The target is an ArsR/SmtB family transcription factor from Sphingomonas aerolata.

Target sequence: MGYLPPMDRERARAALAALGNATRLDMVELIAKAGDAGALPSALADAVGIPRNLLGAHLLVLEKSGIVTAERQGRNRICRIDAPTLSALAEFIEEYSRASDVRQDP

Starting minibinder sequence: HNRYSEEEQQEAFNSLQKLLAEQGEELTSEQVKAMIEKAREVKAEVKDPKLAAQYDELISAMEDFAIINEEEEKAAQ

Predicted structure:
Amino acid sequence: MGYLPPMDRERARAALAALGNATRLDMVELIAKAGDAGALPSALADAVGIPRNLLGAHLLVLEKSGIVTAERQGRNRICRIDAPTLSALAEFIEEYSRASDVRQDP
Amino acid sequence: HNRYSEEEQQEAFNSLQKLLAEQGEELTSEQVKAMIEKAREVKAEVKDPKLAAQYDELISAMEDFAIINEEEEKAAQ
Repeated sequence: MGYLPPMDRERARAALAALGNATRLDMVELIAKAGDAGALPSALADAVGIPRNLLGAHLLVLEKSGIVTAERQGRNRICRIDAPTLSALAEFIEEYSRASDVRQDP
Repeated sequence: HNRYSEEEQQEAFNSLQKLLAEQGEELTSEQVKAMIEKAREVKAEVKDPKLAAQYDELISAMEDFAIINEEEEKAAQ
């Protein structure tokens, strides 16, 4: 709930690879905007402007990295952000910033 | 260099995309790398700018998927 285990370097690199693509970053922003309601893959493909079959390849990358979950609801899959994964990545990156301040005195 | 007709270029794209999207979790890193190599080989002959852009997107997705697979393999060891 509040605390997440630190993301290891391998998980972080996977998450960064998933986010390091313009199409997938647009998808993540759209899915995040959808909130708890979630987003349909067809709606994502339309909004991003790519063919629906190509959207599936990008969605697989996001799911494999853990950034996005897709749950079945009837015939549809509903995509949502995995907030714990994003929070863990943010903490991983932020730790580099804190490490650079090694000589900081109160 | 005309190893792939326009129809074959589209068919190869559809087959690779479908394999990745539907069976990606079962593909080994070696299989994904072979798919990338095939995609690059076909894309080299593609003249249609829309299809070329789609190949570039598919190749990028497969490359990132391979990275994620490799990082998961390292984490499991």

All structures and effects on binding described here are computed predictions, and none has been measured.

Trial 1. In the binder's third helix, Q54 rests on target L54, F65 on target L60 and K64, and K74 on target E10, while N69 hydrogen-bonds to target K64. What does Q54Y/F65Y/N69Q/K74R do?

Result: Computed binding goes up, and this becomes the running best. Binder Y54 reaches target P51 as well as L54, Y65 and Q69 keep their predecessors' contacts, and R74 only grazes target E10. An aromatic ring against proline and leucine is a plausible gain, though no edit is isolated.

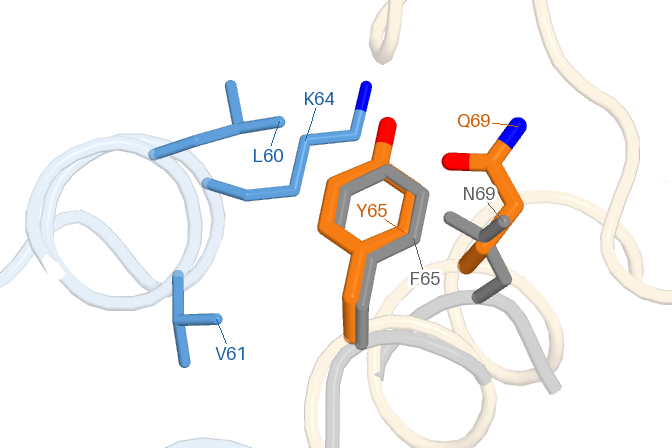
Binder edits F65Y and N69Q beside target L60, V61 and K64, with old side chains gray, new ones orange and target residues blue. These views use one predicted model apiece and draw its polar contacts as dashes; the discussion ignores those that don't recur across predictions.

Trial 2. Binder A21, in the first helix, touches target G56. In the third helix, E57 hydrogen-bonds to target T23 and H58, and E71 lies near the like charge of target E10. How does A21G/E57V/E71K fare?

Result: Computed binding falls sharply, and no reliable pose emerges. Valine cannot make the glutamate's hydrogen bonds and glycine tends to weaken helices, so either may contribute.

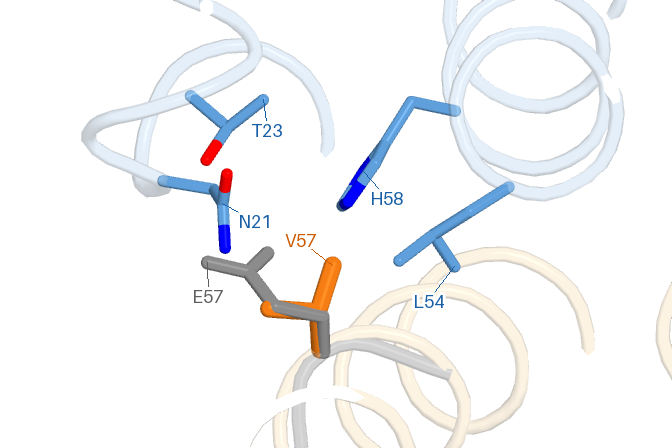
Binder edit E57V, overlaid on the earlier pose, with target N21, T23, L54 and H58.

Trial 3. Binder A34, in the second helix, has no lasting target contact. Y54 covers target P51 and L54, Y65 lies against target L60 and K64, and R74 skims target E10. What follows from A34L/Y54E/Y65Q/R74K?

Result: The set is predicted to impair binding severely, leaving the pose uncertain. Replacing both aromatic rings with polar side chains probably strips nonpolar cover from the target's leucines.

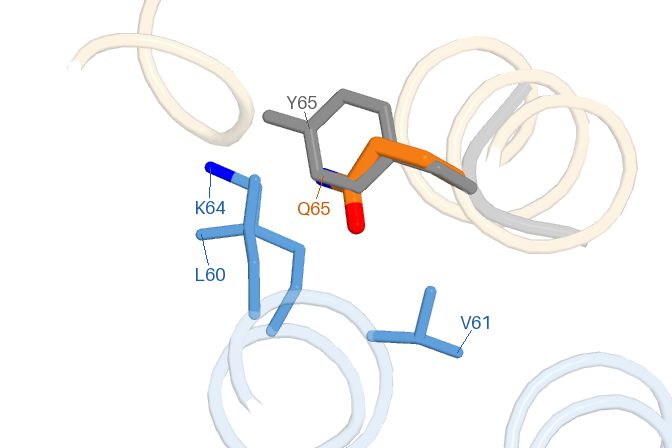
Binder edit Y65Q, overlaid on the earlier pose, with target L60, V61 and K64.

Trial 4. Binder F13, in the first helix, leans on target L54, and third-helix D64 forms a salt bridge with target R24. Binder E57 still bonds to target T23 and H58, and E71 adjoins target E10. What is the effect of F13A/E57S/D64E/E71L?

Result: Computed binding drops steeply. Binder A13 leaves the interface, and S57 bonds to target H58 but not T23. Binder E64 touches target A17, R24 and V61 without the salt bridge, and L71 meets target E10 and A14. The lost polar links and lost ring seem to outweigh the new packing.

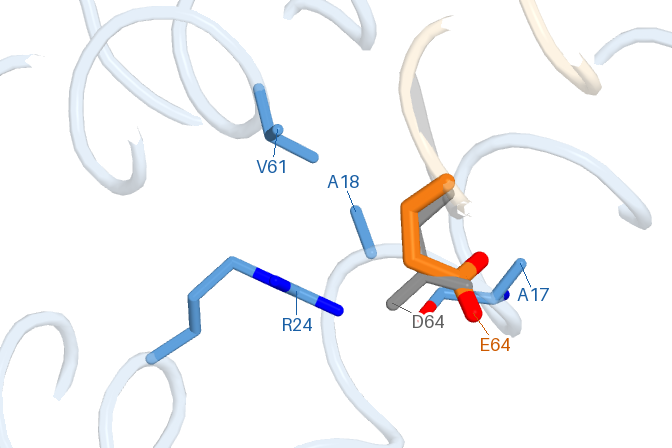
Binder edit D64E with target A17, A18, R24 and V61.

Trial 5. Binder L20, in the first helix, sits against target A57 and L60. Does L20F change anything?

Result: This edit alone is predicted to improve binding, and it joins the running best. Binder F20 touches the same residues, while binder E25 now reaches target L60 and binder A61 reaches target H58. The larger ring probably fills this nonpolar patch more fully.

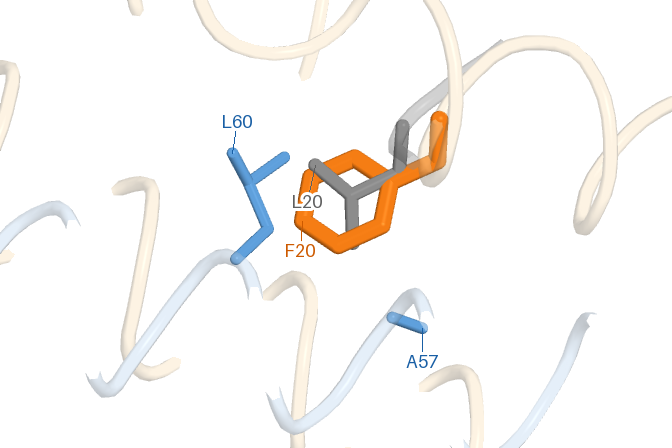
Binder edit L20F with target A57 and L60.

Trial 6. Binder A21 touches target G56. On the third helix, L58 contacts target L54, and I68 contacts target A14 and K64. Where does A21F/L58V/I68K lead?

Result: Computed binding goes far down. Binder F21 and K68 keep the same neighbors, but the shorter V58 only brushes target L54 and A57. Thinner packing there, or a positive charge beside target K64, could explain the loss.

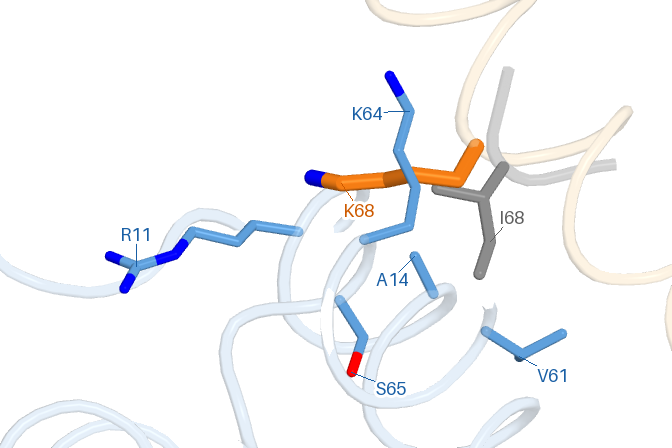
Binder edit I68K with target R11, A14, V61, K64 and S65.

Trial 7. Binder S60, in the third helix, hydrogen-bonds to N21 in a target loop. What happens with S60N?

Result: The edit is predicted to impair binding. Binder N60 makes only glancing contact with target N21 and R24, and the hydrogen bond is gone. In this setting, the longer side chain apparently finds no good bonding geometry.

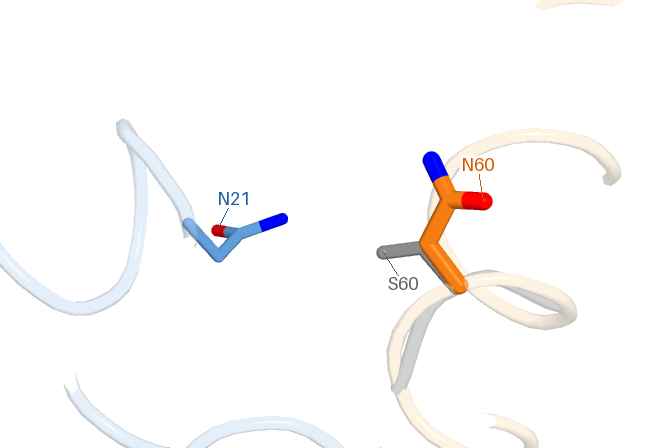
Binder edit S60N with target N21.

Trial 8. Binder E57 bonds to target T23 and H58, and third-helix I67 has no consistent partner. Binder E71 forms a salt bridge with target R13 but also lies near target E10. How does E57D/I67F/E71M compare?

Result: Computed binding rises, and all three edits are carried forward. Binder D57 keeps the hydrogen bonds and nestles against target H58, F67 lies on target R13 and A17, and M71 lies along target E10 and R13. Added packing and relief of charge repulsion may more than repay the lost salt bridge.

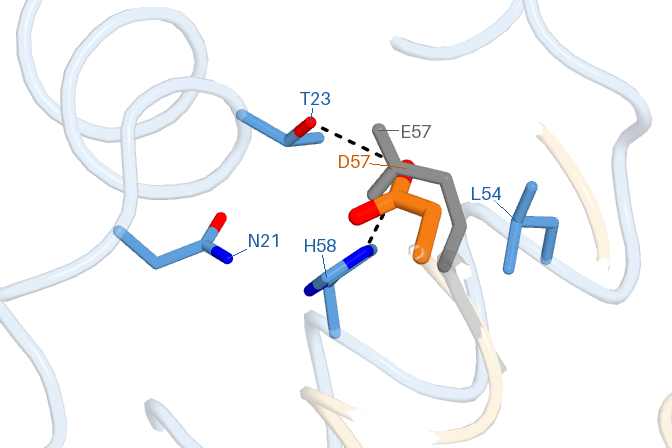
Binder edit E57D with target N21, T23, L54 and H58.

Trial 9. In the new running best, binder S60 still bonds to target N21. What does S60N do here?

Result: Computed binding is essentially unchanged, and the serine stays. This time binder N60 hydrogen-bonds to target N21 and R24. The contrast with trial 7 suggests that its fit depends on its surroundings, perhaps including the shorter D57 a helical turn away.

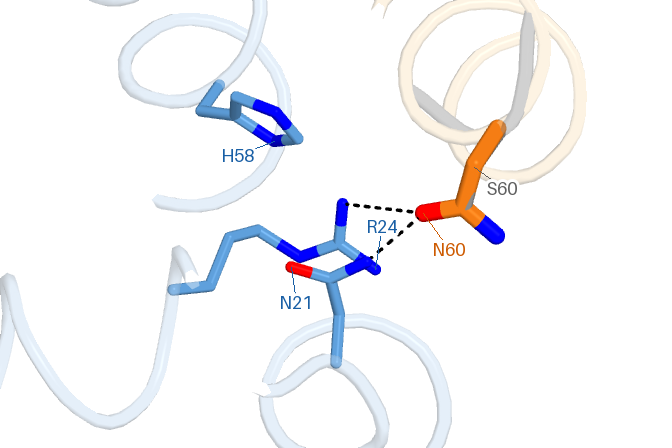
Binder edit S60N with target N21, R24 and H58.

Trial 10. Binder D64 lies against target R24 and forms a salt bridge with it. What comes of D64Q?

Result: Computed binding goes down. Binder Q64 bonds to the backbone of target A14 and touches target A17 and V61, but it leaves R24. Binder F67 also loses target A17. The new contacts apparently cannot replace a polar link to the arginine.

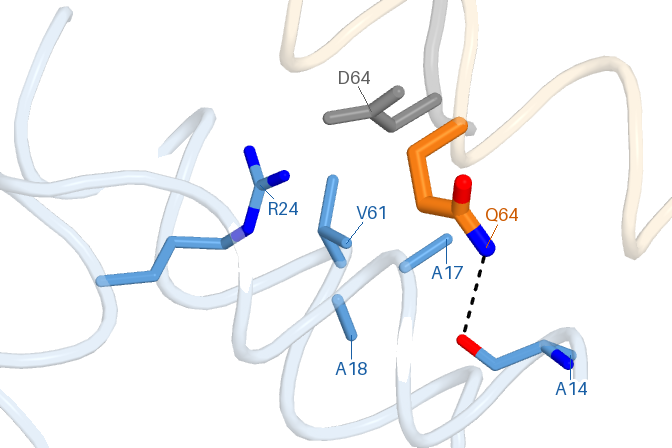
Binder edit D64Q with target A14, A17, A18, R24 and V61.

Trial 11. Binder E25, in the first helix, rests on target L60 near the like charge of target E63. Binder Y54 covers target P51 and L54, and Y65 spans target L60, V61 and K64. How does E25D/Y54Q/Y65F fare?

Result: The combination is predicted to impair binding. Binder D25 scarcely reaches target L60, Q54 loses target P51, and F65 loses target V61. Each side chain is smaller, so reduced packing is the likely cost, though the blame cannot be divided.

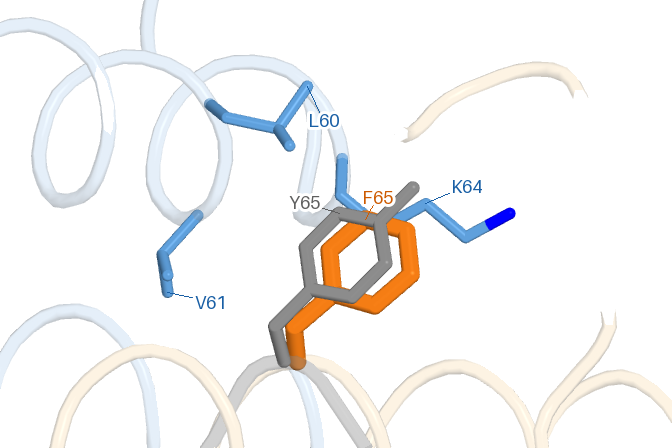
Binder edit Y65F with target L60, V61 and K64.

Trial 12. Binder F20 sits on target A57 and L60, Y54 on target P51 and L54, and L58 on target L54, while D64 pairs with target R24. What does F20Y/Y54I/L58F/D64E bring?

Result: Computed binding falls a long way, and the binder shifts position. Its Y20 now bonds to the backbone of target N53, I54 hardly meets target L54, F58 moves to target A57, and E64 contacts target A17 and V61 instead of R24. Losing hold of both the leucines and the arginine probably matters.

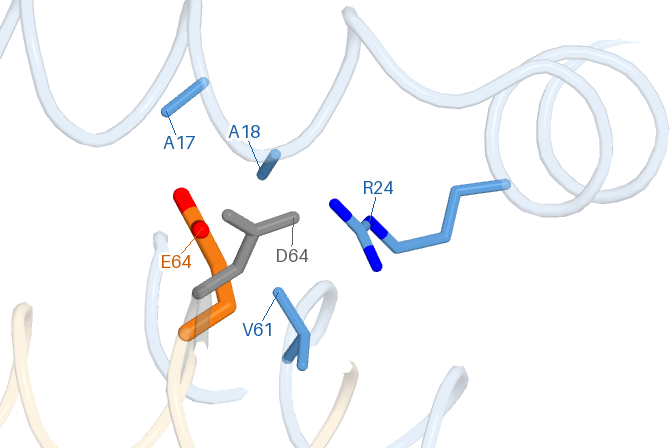
Binder edit D64E with target A17, A18, R24 and V61.

Trial 13. Binder D57 bonds to target T23 and H58, third-helix A61 fits against target A57 and H58, and F67 lies on target R13 and A17. What is the effect of D57V/A61S/F67Q?

Result: These edits are predicted to impair binding greatly. Binder V57 still touches target L54 and H58 but makes no hydrogen bonds, S61 keeps only target A57, and Q67 just grazes target R13. As in trials 2 and 4, losing polar bonding at binder position 57 may be costly.

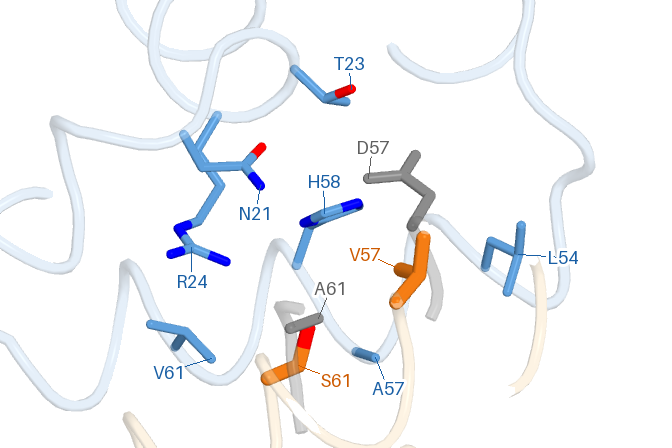
Binder edits D57V and A61S with target N21, T23, R24, L54, A57, H58 and V61.

Trial 14. Binder Q17, in the first helix, touches target N53 and bonds to the backbone of target L54. Binder S60 bonds to target N21, and D64 pairs with target R24. Where does Q17A/S60N/D64T lead?

Result: Computed binding goes up, making this the running best. Binder A17 still touches target N53, and N60 bonds to target N21 and R24. Binder T64 hydrogen-bonds to target R24 while fitting against target A17 and V61. Binder D57 also gains a bond to target N21, and F13 settles on target L54. The richer polar network is a likely reason, and it suggests that target R24 can be satisfied without a salt bridge.

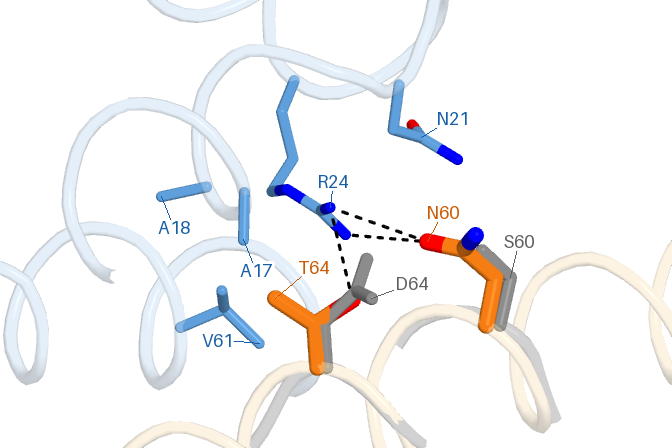
Binder edits D64T and S60N with target A17, A18, N21, R24 and V61.

Trial 15. Binder F13 rests on target L54, D57 bonds to target N21, T23 and H58, and third-helix E72 forms a salt bridge with target K64. What happens with F13M/D57R/E72D?

Result: Computed binding plunges, and the binder cannot be placed with confidence. A long, positive arginine is probably ill suited to the site where a compact aspartate accepted hydrogen bonds, though the other edits may contribute.

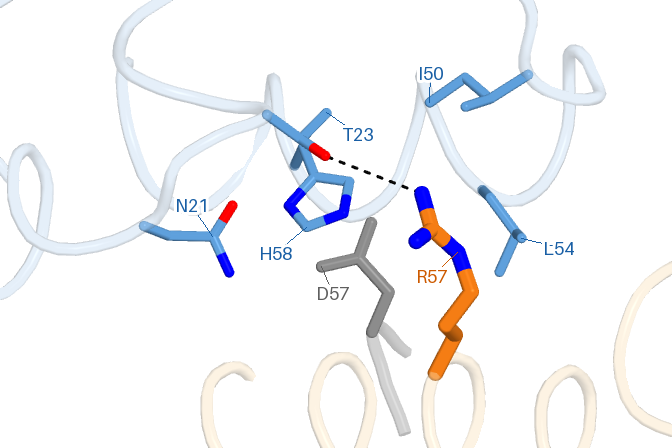
Binder edit D57R with target N21, T23, I50, L54 and H58.

Trial 16. Binder E25 touches target L60, Y65 spans target L60, V61 and K64, I68 contacts target A14, K64 and S65, and Q69 skims target K64. How does E25I/Y65M/I68K/Q69V compare?

Result: The set is predicted to impair binding heavily, with no dependable pose. Removing the tyrosine ring and again placing lysine near target K64 are plausible causes, but neither is tested alone.

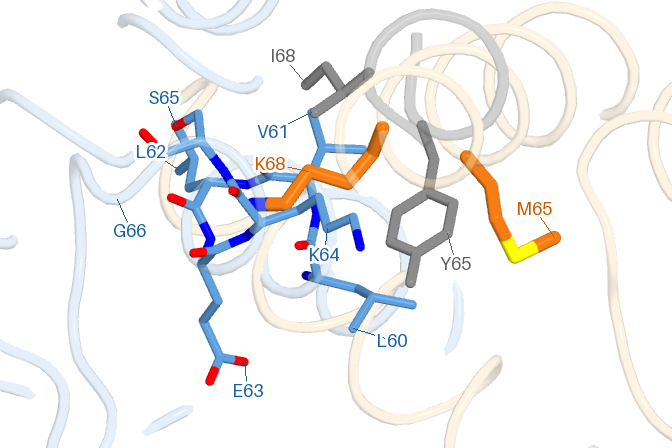
Binder edits I68K and Y65M, overlaid on the earlier pose, with target L60, V61, K64 and S65.

Trial 17. Binder A17 touches target N53, N60 bonds to target N21 and R24, and A61 fits against target A57 and H58. What follows from A17I/N60L/A61M?

Result: Computed binding goes down sharply. Binder I17 adds contact with target L54 and A57, and M61 with target V61, but L60 loses steady contact. Binder F13, K18 and Y54 also lose contacts. Leucine cannot hydrogen-bond through its side chain, and bulk in place of the alanines may push neighbors away.

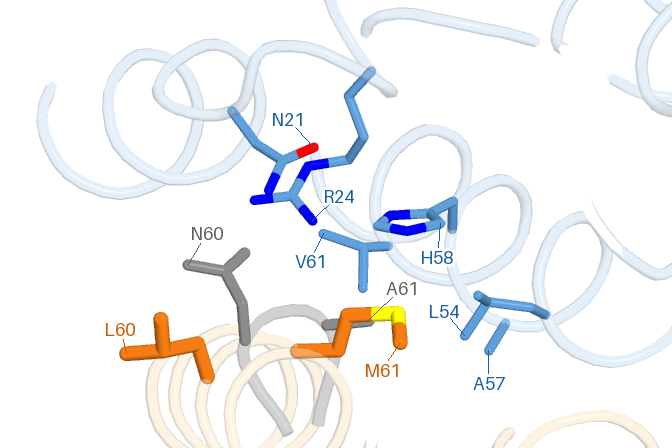
Binder edits A61M and N60L with target N21, R24, L54, A57, H58 and V61.

The best design overall comes from trial 14 and combines the edits of trials 1, 5, 8 and 14. It is predicted to bind far better than the start, with a confidently modelled interface.

Final sequence: HNRYSEEEQQEAFNSLAKLFAEQGEELTSEQVKAMIEKAREVKAEVKDPKLAAYYDDLINAMETYAFIQEMEERAAQ

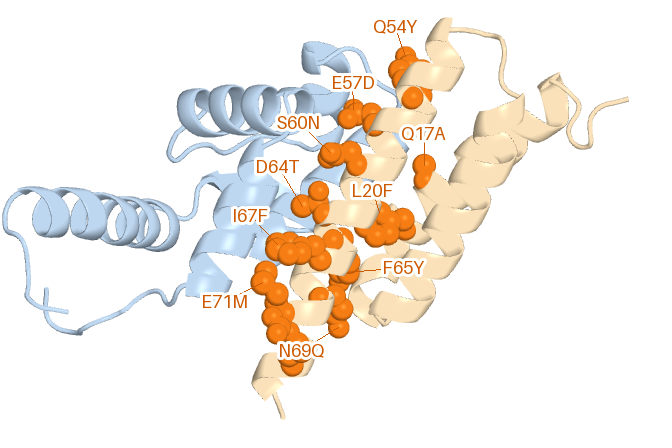
The whole final complex, with the target pale blue, the binder pale orange and side chains that differ from the start as orange spheres.

The predictions favor a binder whose first and third helices cover the target's nonpolar patches while hydrogen-bonding to its polar site. Binder F13, Y54 and L58 gather around target L54, with Y54 extending to P51. Binder F20 and Y65 cover target L60, and F67, I68 and M71 lie along the target helix bearing E10, R13, A14 and A17. These positions appear to want aromatic or sizable nonpolar side chains, with F20 best supported because it was tested alone.

At target N21, T23, R24 and H58, the predictions favor compact polar partners: aspartate at binder position 57, and asparagine at 60 together with threonine at 64. Alanine suits binder positions 17 and 61, and binder E72 supplies a negative charge for target K64.

The predictions disfavor shrinking the aromatic side chains, placing valine or arginine at binder position 57, lengthening position 64 to glutamate or glutamine, and putting lysine at 68. Most of these were tried alongside other edits, so their individual effects remain inferences.